Target, a bacterial cytidyltransferase-like domain-containing protein: MSVVFVGRFQPLHNGHVSVIQQYTDLVIAIGSSQYSRSADNPLNFAERLWCLQQVTTAPIVAVPDIHDDAHWVEHLLNIVYTVTPTVDGVISGNAHVQRLCQAAGVTVIPIVPTLPIDATALRQLIRQHNPIWKQYVPTVIHQSIEPIIAQTPA

Starting binder, a 121-residue nanobody: QVQLVESGGGSVQAGGSLRLSCAASGYTSKYFVIAWFRQAPGKGDERVAVIRISNGATNYADSVKGRFTISQDNAKNTVYLQMNSLKPEDTALYYCASREGLTFKDEYLNWGQGTQVTVSS

Folding the sequences together gives this model.
């Protein structure tokens, strides 16, 4: 079963790692890949890529926003098809992505949450210098993400 | 109309090799994909190899990785399945199928008749 996991990974967290570990034939698509140093997108594409590479050998592709819902699934799949010939499902926790896939006739695989907090809450904890965020993020990336996220305005 | 014609099946001793061919005509889509499937006695269909014609991207079932190679010859409109280090469990009816759509909801719409591969101990 060939799947694509779509997310922003801002930051990568243990919930994402749990999803990645469930599949042997996975492509990771980093959405909103063109944005950085903003409240919702503090890390640039290269920083997110590096974090993922610490936890997986899966192929990773950049999916920049095109602000065109009608063509977004085509945009995604054309990028994904550069690294794999077919995809049997899309994994996303984002309701907008899920809706676009469903409208295009693309199978959506839901994410069962495994953490009590999400990436938005993690970014807030990091900005508050609250170390509880460390429990939910792979140790290997802590020092790479903390200063970047702490310095971006909310 | 897409037409698919397989050839190259036969009998071989374990450890041997065979090359299957799938001659494909009539396709127009840039999303054209050819896959090799097999059906062993008492088992469902298994997609063993797949190729995207536009860029040559490939994928394999875990059961055949490292032993089977899918390839294409665009001048001949033919896709090959090179099968090396064959095992008795590779005994099956092998057939190619194609799909033309962007999304994977577009089912494999065209199927060849199949070619038998028998691997003896």
């Amino acid at each position: 079963m060939s799947v694509v996991f779509v997310g922003r990974f801002q930051p990568l967290h243990n919930g994402h790692v749990s999803v990645i570990q469930q599949y042997t034939d996975l492509v990771i698509a980093i959405g909103s890949s063109q944005y950085s140093r903003s409240a919702d997108n503090p890390l640039n594409f290269a920083e997110r890529l590096w974090c993922l590479q610490q936890v997986t050998t899966a192929p990773i592709v950049a999916v920049p926003d095109i602000h065109d819902d009608a063509h977004w699934v085509e945009h995604l799949l054309n990028i994904v098809y550069t690294v794999t010939p077919t995809v049997d499902g899309v994994i996303s926790g984002n309701a907008h992505v899920q809706r676009l896939c469903q409208a295009a006739g693309v199978t959506v695989i839901p994410i069962v949450p495994t953490l009590p907090i999400d990436a938005t809450a993690l970014r807030q904890l990091i900005r508050q210098h609250n170390p509880i965020w460390k429990q939910y993020v792979p140790t290997v990336i802590h020092q790479s993400i903390e200063p970047i996220i702490a310095q971006t305005p909310a | 109309q897409v037409q698919l014609v397989e050839s190259g099946g036969g009998s071989v001793q374990a450890g041997g090799s065979l090359r299957l061919s799938c001659a494909a005509s009539g396709y127009t889509s840039k999303y054209f994909v050819i896959a090799w499937f097999r059906q062993a006695p008492g088992k469902g269909d298994e997609r063993v190899a797949v190729i995207r014609i536009s860029n040559g991207a490939t994928n394999y079932a875990d059961s055949v990785k490292g032993r089977f190679t899918i390839s294409q010859d665009n001048a001949k409109n033919t896709v090959y399945l090179q099968m090396n280090s064959l095992k008795p469990e590779d005994t099956a009816l092998y057939y190619c199928a194609s799909r033309e759509g962007l999304t994977f909801k577009d089912e494999y719409l065209n199927w060849g008749q199949g070619t038998q591969v028998t691997v003896s101990s």

The site was a helical stretch of the target carrying E74, L77 and Y81, the loop after it through P85 to D88, and nearby patches at G105 to T107 and at S2 and D25. Numbering is sequential along each chain and follows no antibody scheme. All structures and binding effects here came from computation, with nothing measured.

In the starting model, the binder's CDR2 surrounded target P85 with V50, R52, A57 and N59. In CDR1, Y31 hydrogen-bonded to target E74, and framework R47 formed a salt bridge with target D88. CDR3 laid L102 against the helix and reached the target loops with T103, F104 and K105. Each variant was built on the best binder so far, called the reference, and compared with it.

The first mutation was D to Q at position 106, a CDR3 residue with no steady target contact. The predicted hold of the binder on the target loosened. No reliable pose emerged, and the contacts did not explain the loss. The starting design remained the reference.

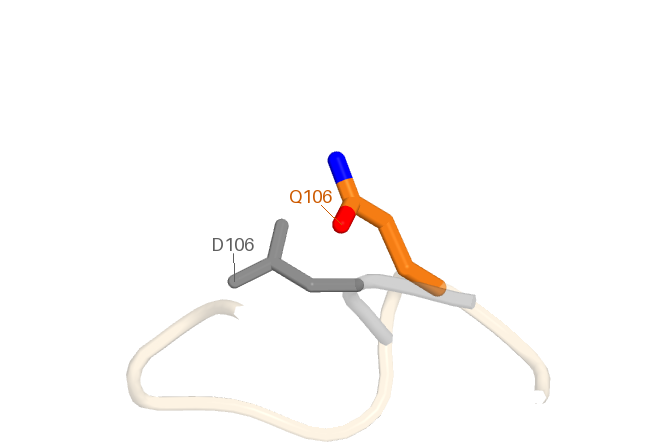
D to Q at binder position 106, with the old side chain gray and the new one orange; target residues, blue in these close-ups, were too distant to draw here. Each close-up shows one of several predicted models, with close polar atoms joined by dashes; the text goes by what most predictions agree on, which may be fewer bonds.

Next came Y to F at position 31, where the tyrosine hydrogen-bonded to target E74. Against the reference, this was predicted to leave a far poorer binder, which could not be placed with confidence. Phenylalanine lacks only the hydroxyl, so that polar tip probably mattered here.

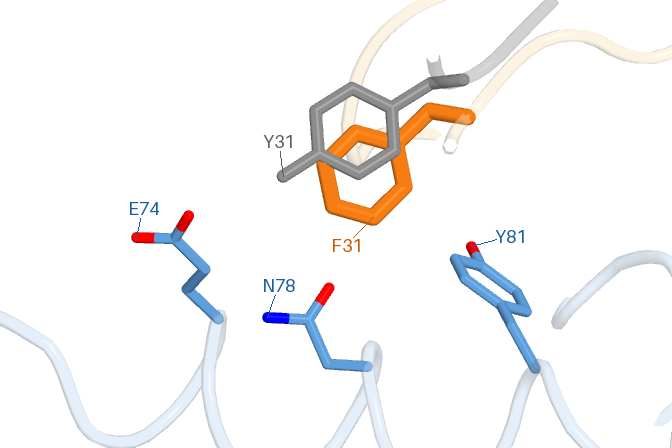
Y to F at binder position 31, with target E74, N78 and Y81.

One variant combined K to S at position 30, I to V at 34, A to L at 57 and D to Q at 106. Of the old residues, only A57 had a steady contact, with target P85. In the model, the set seemed to favor complex formation, and it became the reference.

Binder L57 now spanned target T82, V83, T84 and P85, and binder Q106 rested against target D88, while S30 and V34 made no steady contact. Elsewhere in the binder, F104 gained target L77, Y31 and L102 lost their hydrogen bonds, and T103 left target V106. The wider reach of leucine was a plausible reason for the gain, but no variant isolated it. Notably, the set succeeded despite including a mutation that had hurt alone and losing the Y31 bond.

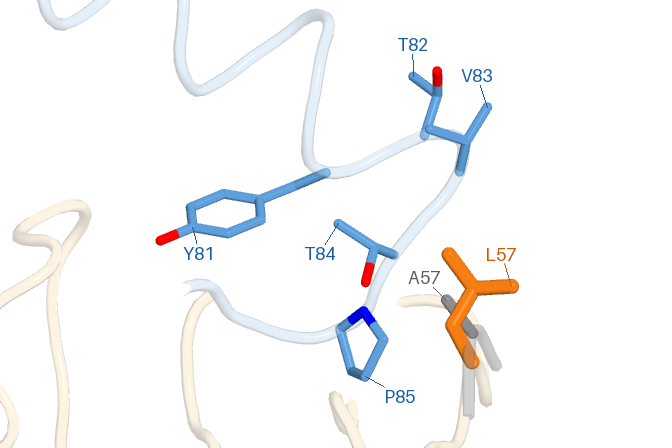
A to L at binder position 57, with target Y81 through P85.

R to D at position 52 replaced an arginine that lay against target Y81 and P85 and hydrogen-bonded to the P85 backbone. The change sharply decreased predicted affinity and left no dependable pose. Aspartate is much shorter and cannot donate a hydrogen bond to a backbone carbonyl, so it probably failed at both jobs.

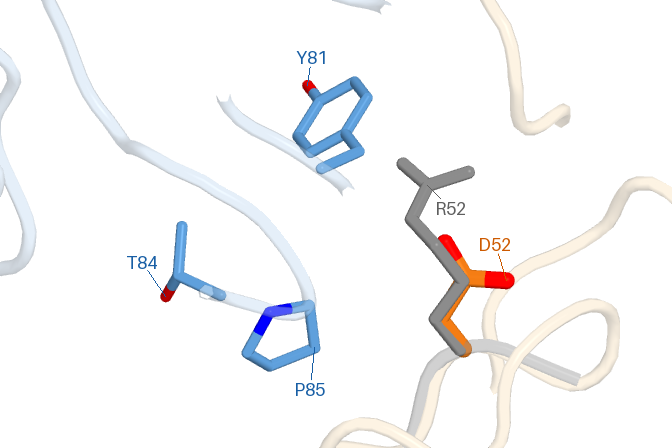
R to D at binder position 52, laid onto the reference pose, with target Y81, T84 and P85.

Another variant made R to V at position 52, L to K at 57, L to Y at 102 and T to L at 103. Binder R52 and L57 together covered target Y81 through P85, while L102 met target E74 and T103 grazed target Y81. Computed affinity fell steeply, and the binding arrangement became uncertain. Disturbing both CDR2 contacts may have been enough, but the four effects could not be separated.

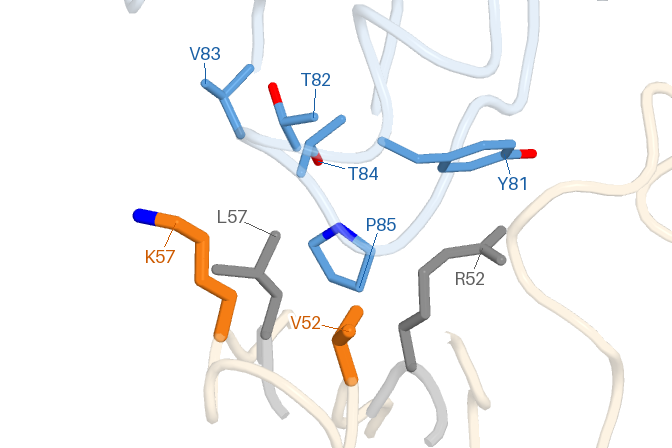
L to K at binder position 57 and R to V at 52, with target Y81 through P85.

With L to R at position 57, where leucine covered target T82 through P85, the modelled hold on the target loosened. The arginine still lay against target T82, V83 and P85 and added a hydrogen bond to the T82 backbone, but lost T84. That bond apparently did not repay the cost of putting a charge where a nonpolar side chain had fitted, and leucine stayed.

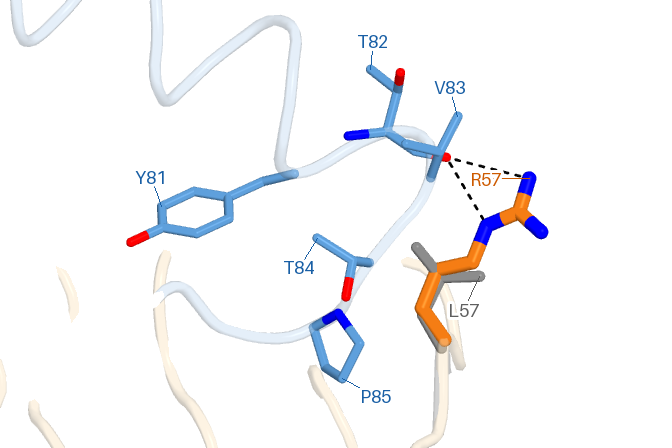
L to R at binder position 57, with target Y81 through P85.

Y to D at position 108 changed a CDR3 residue that had no lasting contact with the target. It was predicted to make a better binder and was carried forward. D108 made no steady contact either. However, binder Y31 now hydrogen-bonded to target E74 and N78, and the binder's L102 backbone regained its bond to target Y81, while binder F104 lost target L77 and V106. The effect was presumably indirect, perhaps through the way CDR3 settled.

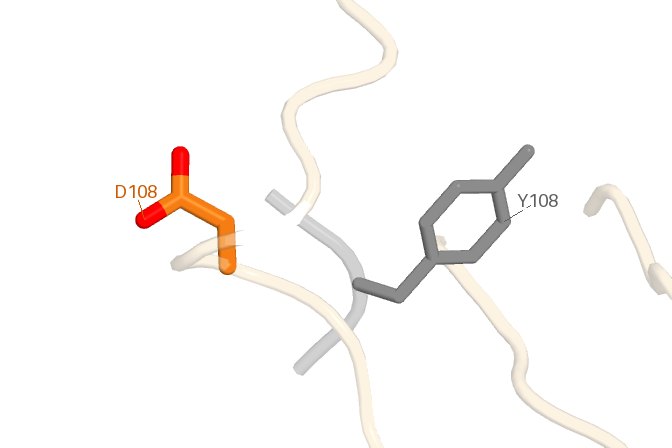
Y to D at binder position 108, with the old binder laid onto the new pose and no target residue near enough to draw.

Y to F at position 31 was then combined with L to V at 102, T to I at 103 and K to H at 105. Binder Y31 and L102 engaged the target helix, T103 touched target V106, and K105 hydrogen-bonded to the target G105 backbone. Relative to the new reference, the set seemed to strongly disfavor the modelled complex.

In the binder, F31 had no steady contact, V102 kept only target E74, I103 met target A104, H105 merely brushed that alanine, and F104 lost target T86. The loss of hydrogen bonds on both sides of the site was a likely cause, though no single mutation could be blamed.

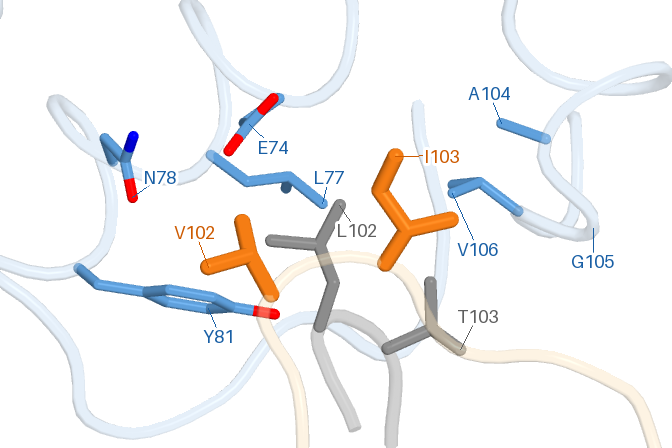
L to V at binder position 102 and T to I at 103, with target E74, L77, N78, Y81 and A104 through V106.

F to K at position 104 replaced a ring that rested on target T86. This greatly decreased the binder's expected affinity, and no trustworthy pose remained. The ring's modest contact hardly explained so large a loss. It may also have supported the shape of CDR3 in a way that a flexible, charged lysine could not.

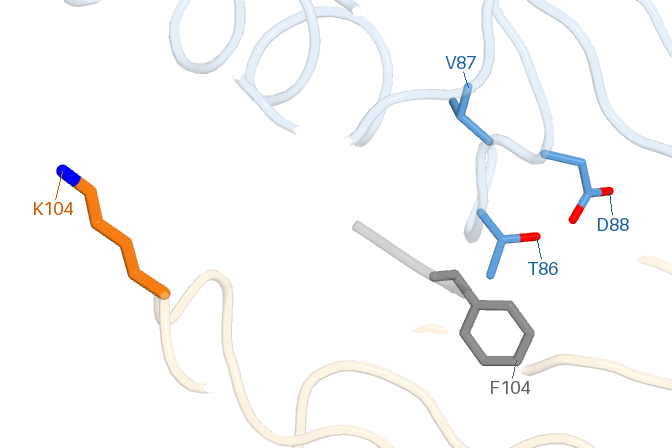
F to K at binder position 104, laid onto the reference pose, with target T86, V87 and D88.

With R to Y at position 52, the residue spanning target Y81 and P85, predicted affinity fell a long way. The model could not settle on a placement. Since a large aromatic had now failed as well as a small acid, the site probably depended on arginine's particular combination of reach, flexibility and hydrogen-bond donors.

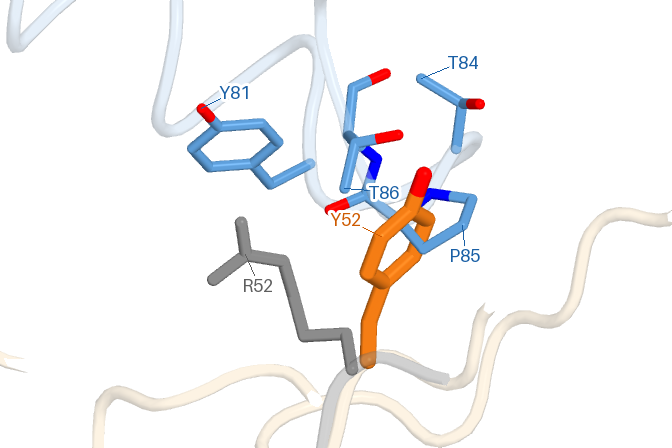
R to Y at binder position 52, laid onto the reference pose, with target Y81, T84, P85 and T86.

L to H at position 102 altered a residue that sat against target E74 and L77 and bonded through its backbone to target Y81. The computed grip on the target loosened greatly. Histidine kept only the E74 contact, and binder F104 came away from target T86. A flat, polar ring was probably a poor match for the helix surface that leucine had filled.

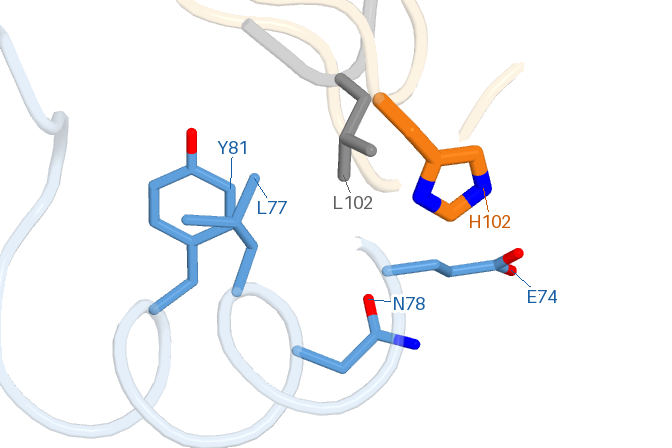
L to H at binder position 102, with target E74, L77, N78 and Y81.

I to P at position 51 changed a residue that only skimmed target P85. The prediction was a much poorer binder with no well-defined pose. Proline removes a backbone NH and restricts the chain, so it may have distorted CDR2 right between binder V50 and R52.

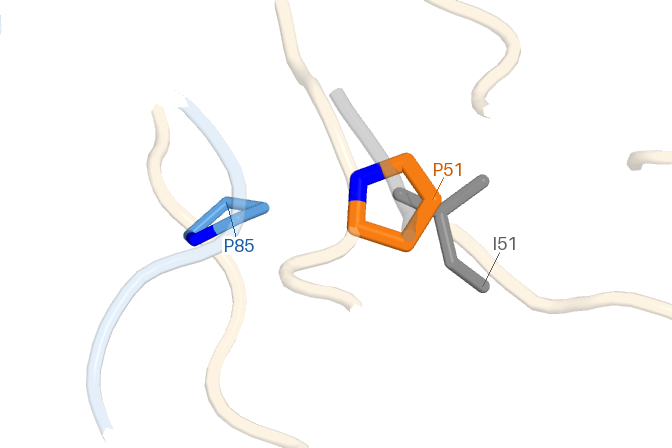
I to P at binder position 51, laid onto the reference pose, with target P85.

V to L at position 50 lengthened a side chain that touched target P85. Relative to the reference, it seemed to disfavor complex formation in the model. Leucine reached target T86 as well as P85, and binder Y31 gained packing against target N78, but binder L57 lost target T82 and binder F104 lost T86. The extra bulk may have displaced its neighbors, and valine was retained.

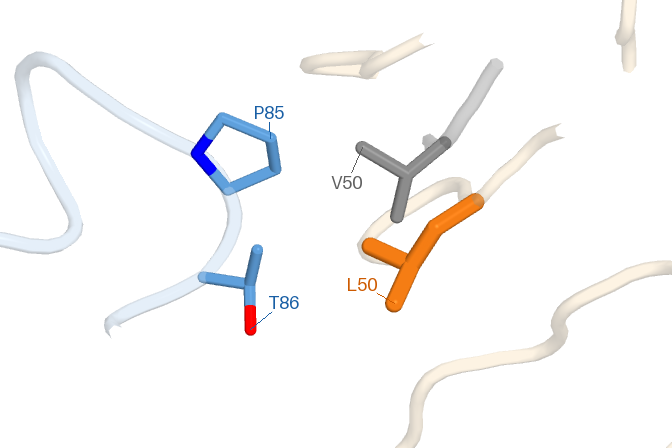
V to L at binder position 50, with target P85 and T86.

L to V at position 102 was also tried alone, shortening the side chain that met target E74 and L77. It decreased predicted affinity severely and gave no credible pose. Taken with the histidine result, this suggested that the position needed leucine's length and shape as well as its nonpolar character.

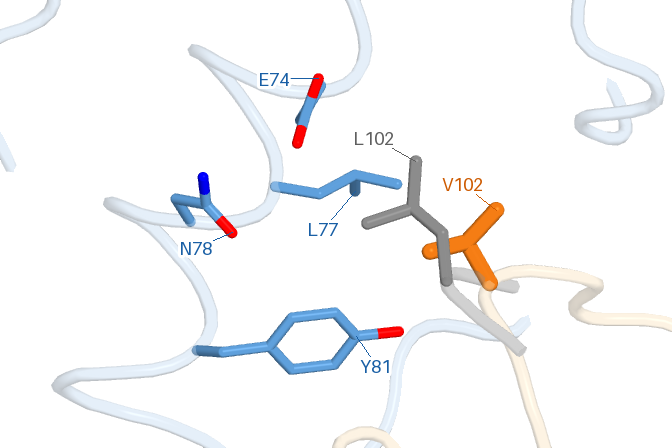
L to V at binder position 102, with target E74, L77, N78 and Y81.

A further variant carried I to P at position 51, R to Y at 52, N to I at 59 and F to S at 104. Binder I51, R52 and N59 all bordered target P85, with N59 also hydrogen-bonding to target S2 and D25, and F104 touched target T86. Modelled affinity dropped heavily, and the complex was poorly defined. The first two mutations had each been very damaging alone, so little could be learned about the others.

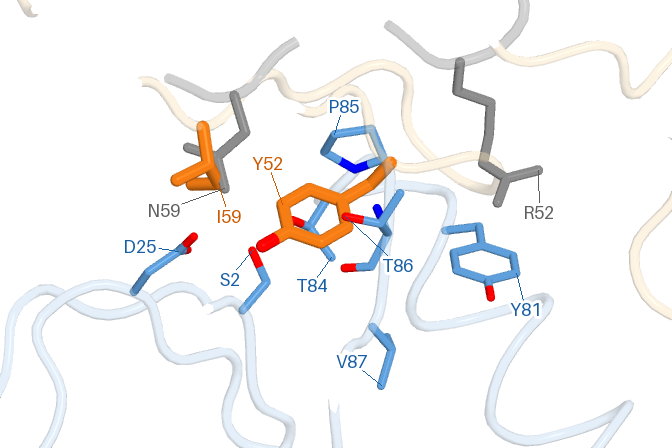
R to Y at binder position 52 and N to I at 59, laid onto the reference pose, with target S2, D25, Y81 and T84 through V87.

N to D at position 55 came with L to Q at 102, T to L at 103 and F to W at 104. Binder N55 hydrogen-bonded to the target Y81 backbone, and the three CDR3 residues met the target's helix, V106 and T86, respectively. The predicted hold weakened drastically, with no reliable placement. Losing the asparagine's donor group or making position 102 polar could each have contributed, but neither mutation was tried alone.

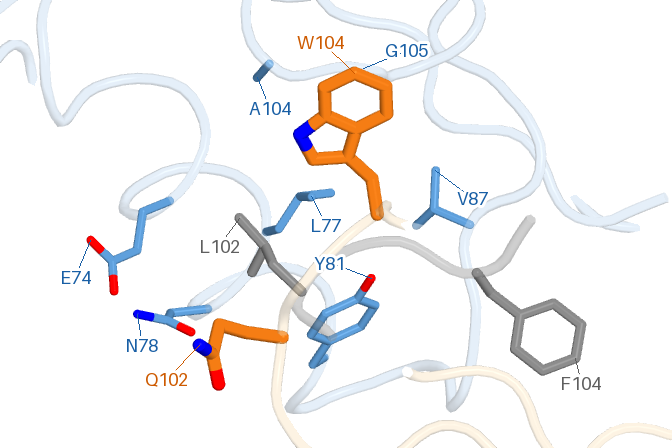
F to W at binder position 104 and L to Q at 102, laid onto the reference pose, with target E74, L77, N78, Y81, V87, A104 and G105.

S to A at position 54 removed a hydroxyl from a CDR2 residue with no stable target contact. Against the reference, it was predicted to give a better binder, and it was kept. Alanine made no steady contact either, and the one gain was binder Y31 packing against target N78. The contacts offered little explanation, although a subtle change in loop shape was possible.

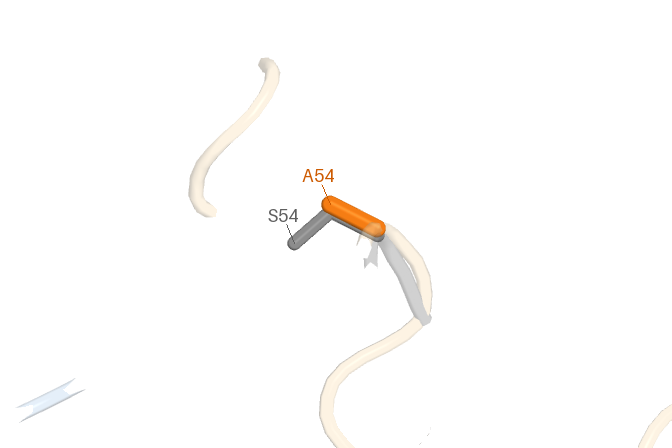
S to A at binder position 54, with no target residue near enough to draw.

That variant was the best design overall: QVQLVESGGGSVQAGGSLRLSCAASGYTSSYFVVAWFRQAPGKGDERVAVIRIANGLTNYADSVKGRFTISQDNAKNTVYLQMNSLKPEDTALYYCASREGLTFKQEDLNWGQGTQVTVSS

It carried K to S at position 30, I to V at 34, S to A at 54, A to L at 57, D to Q at 106 and Y to D at 108. It was predicted to bind far better than the start, and its interface was modelled with confidence.

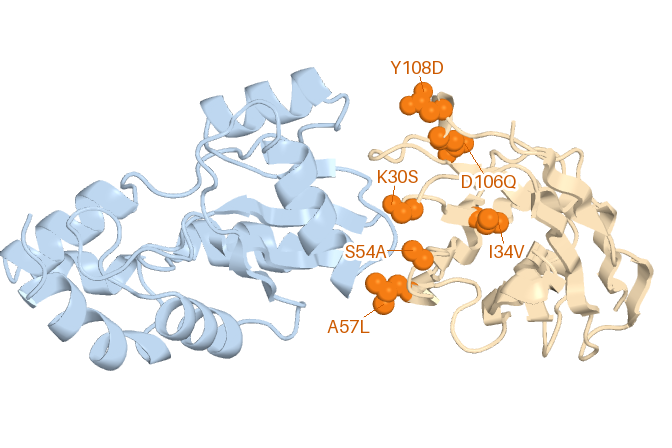
The final complex, with the target pale blue, the binder pale orange and side chains that differ from the start as orange spheres.

For this target, the predictions favored a CDR2 wrapped around target P85. That meant arginine at binder position 52 to lie along target Y81 and bond to the P85 backbone, a compact valine at 50, and a nonpolar leucine at 57 to cover target T82 through P85. Binder N55, N59 and R47 supplied polar contacts in both the starting and final models, though none was tested alone.

On the target helix, the predictions favored tyrosine with its hydroxyl at binder position 31 and leucine at 102, with phenylalanine at 104 against the adjoining target loop. They disfavored a positive charge at binder 57 or 104, extra bulk at 50, proline at 51, a shorter or more polar residue at 102, and every replacement tried at 52. The only single mutations that helped, aspartate at 108 and alanine at 54, made no steady target contact, so the predictions favored keeping the main contact residues and adjusting the loop positions around them.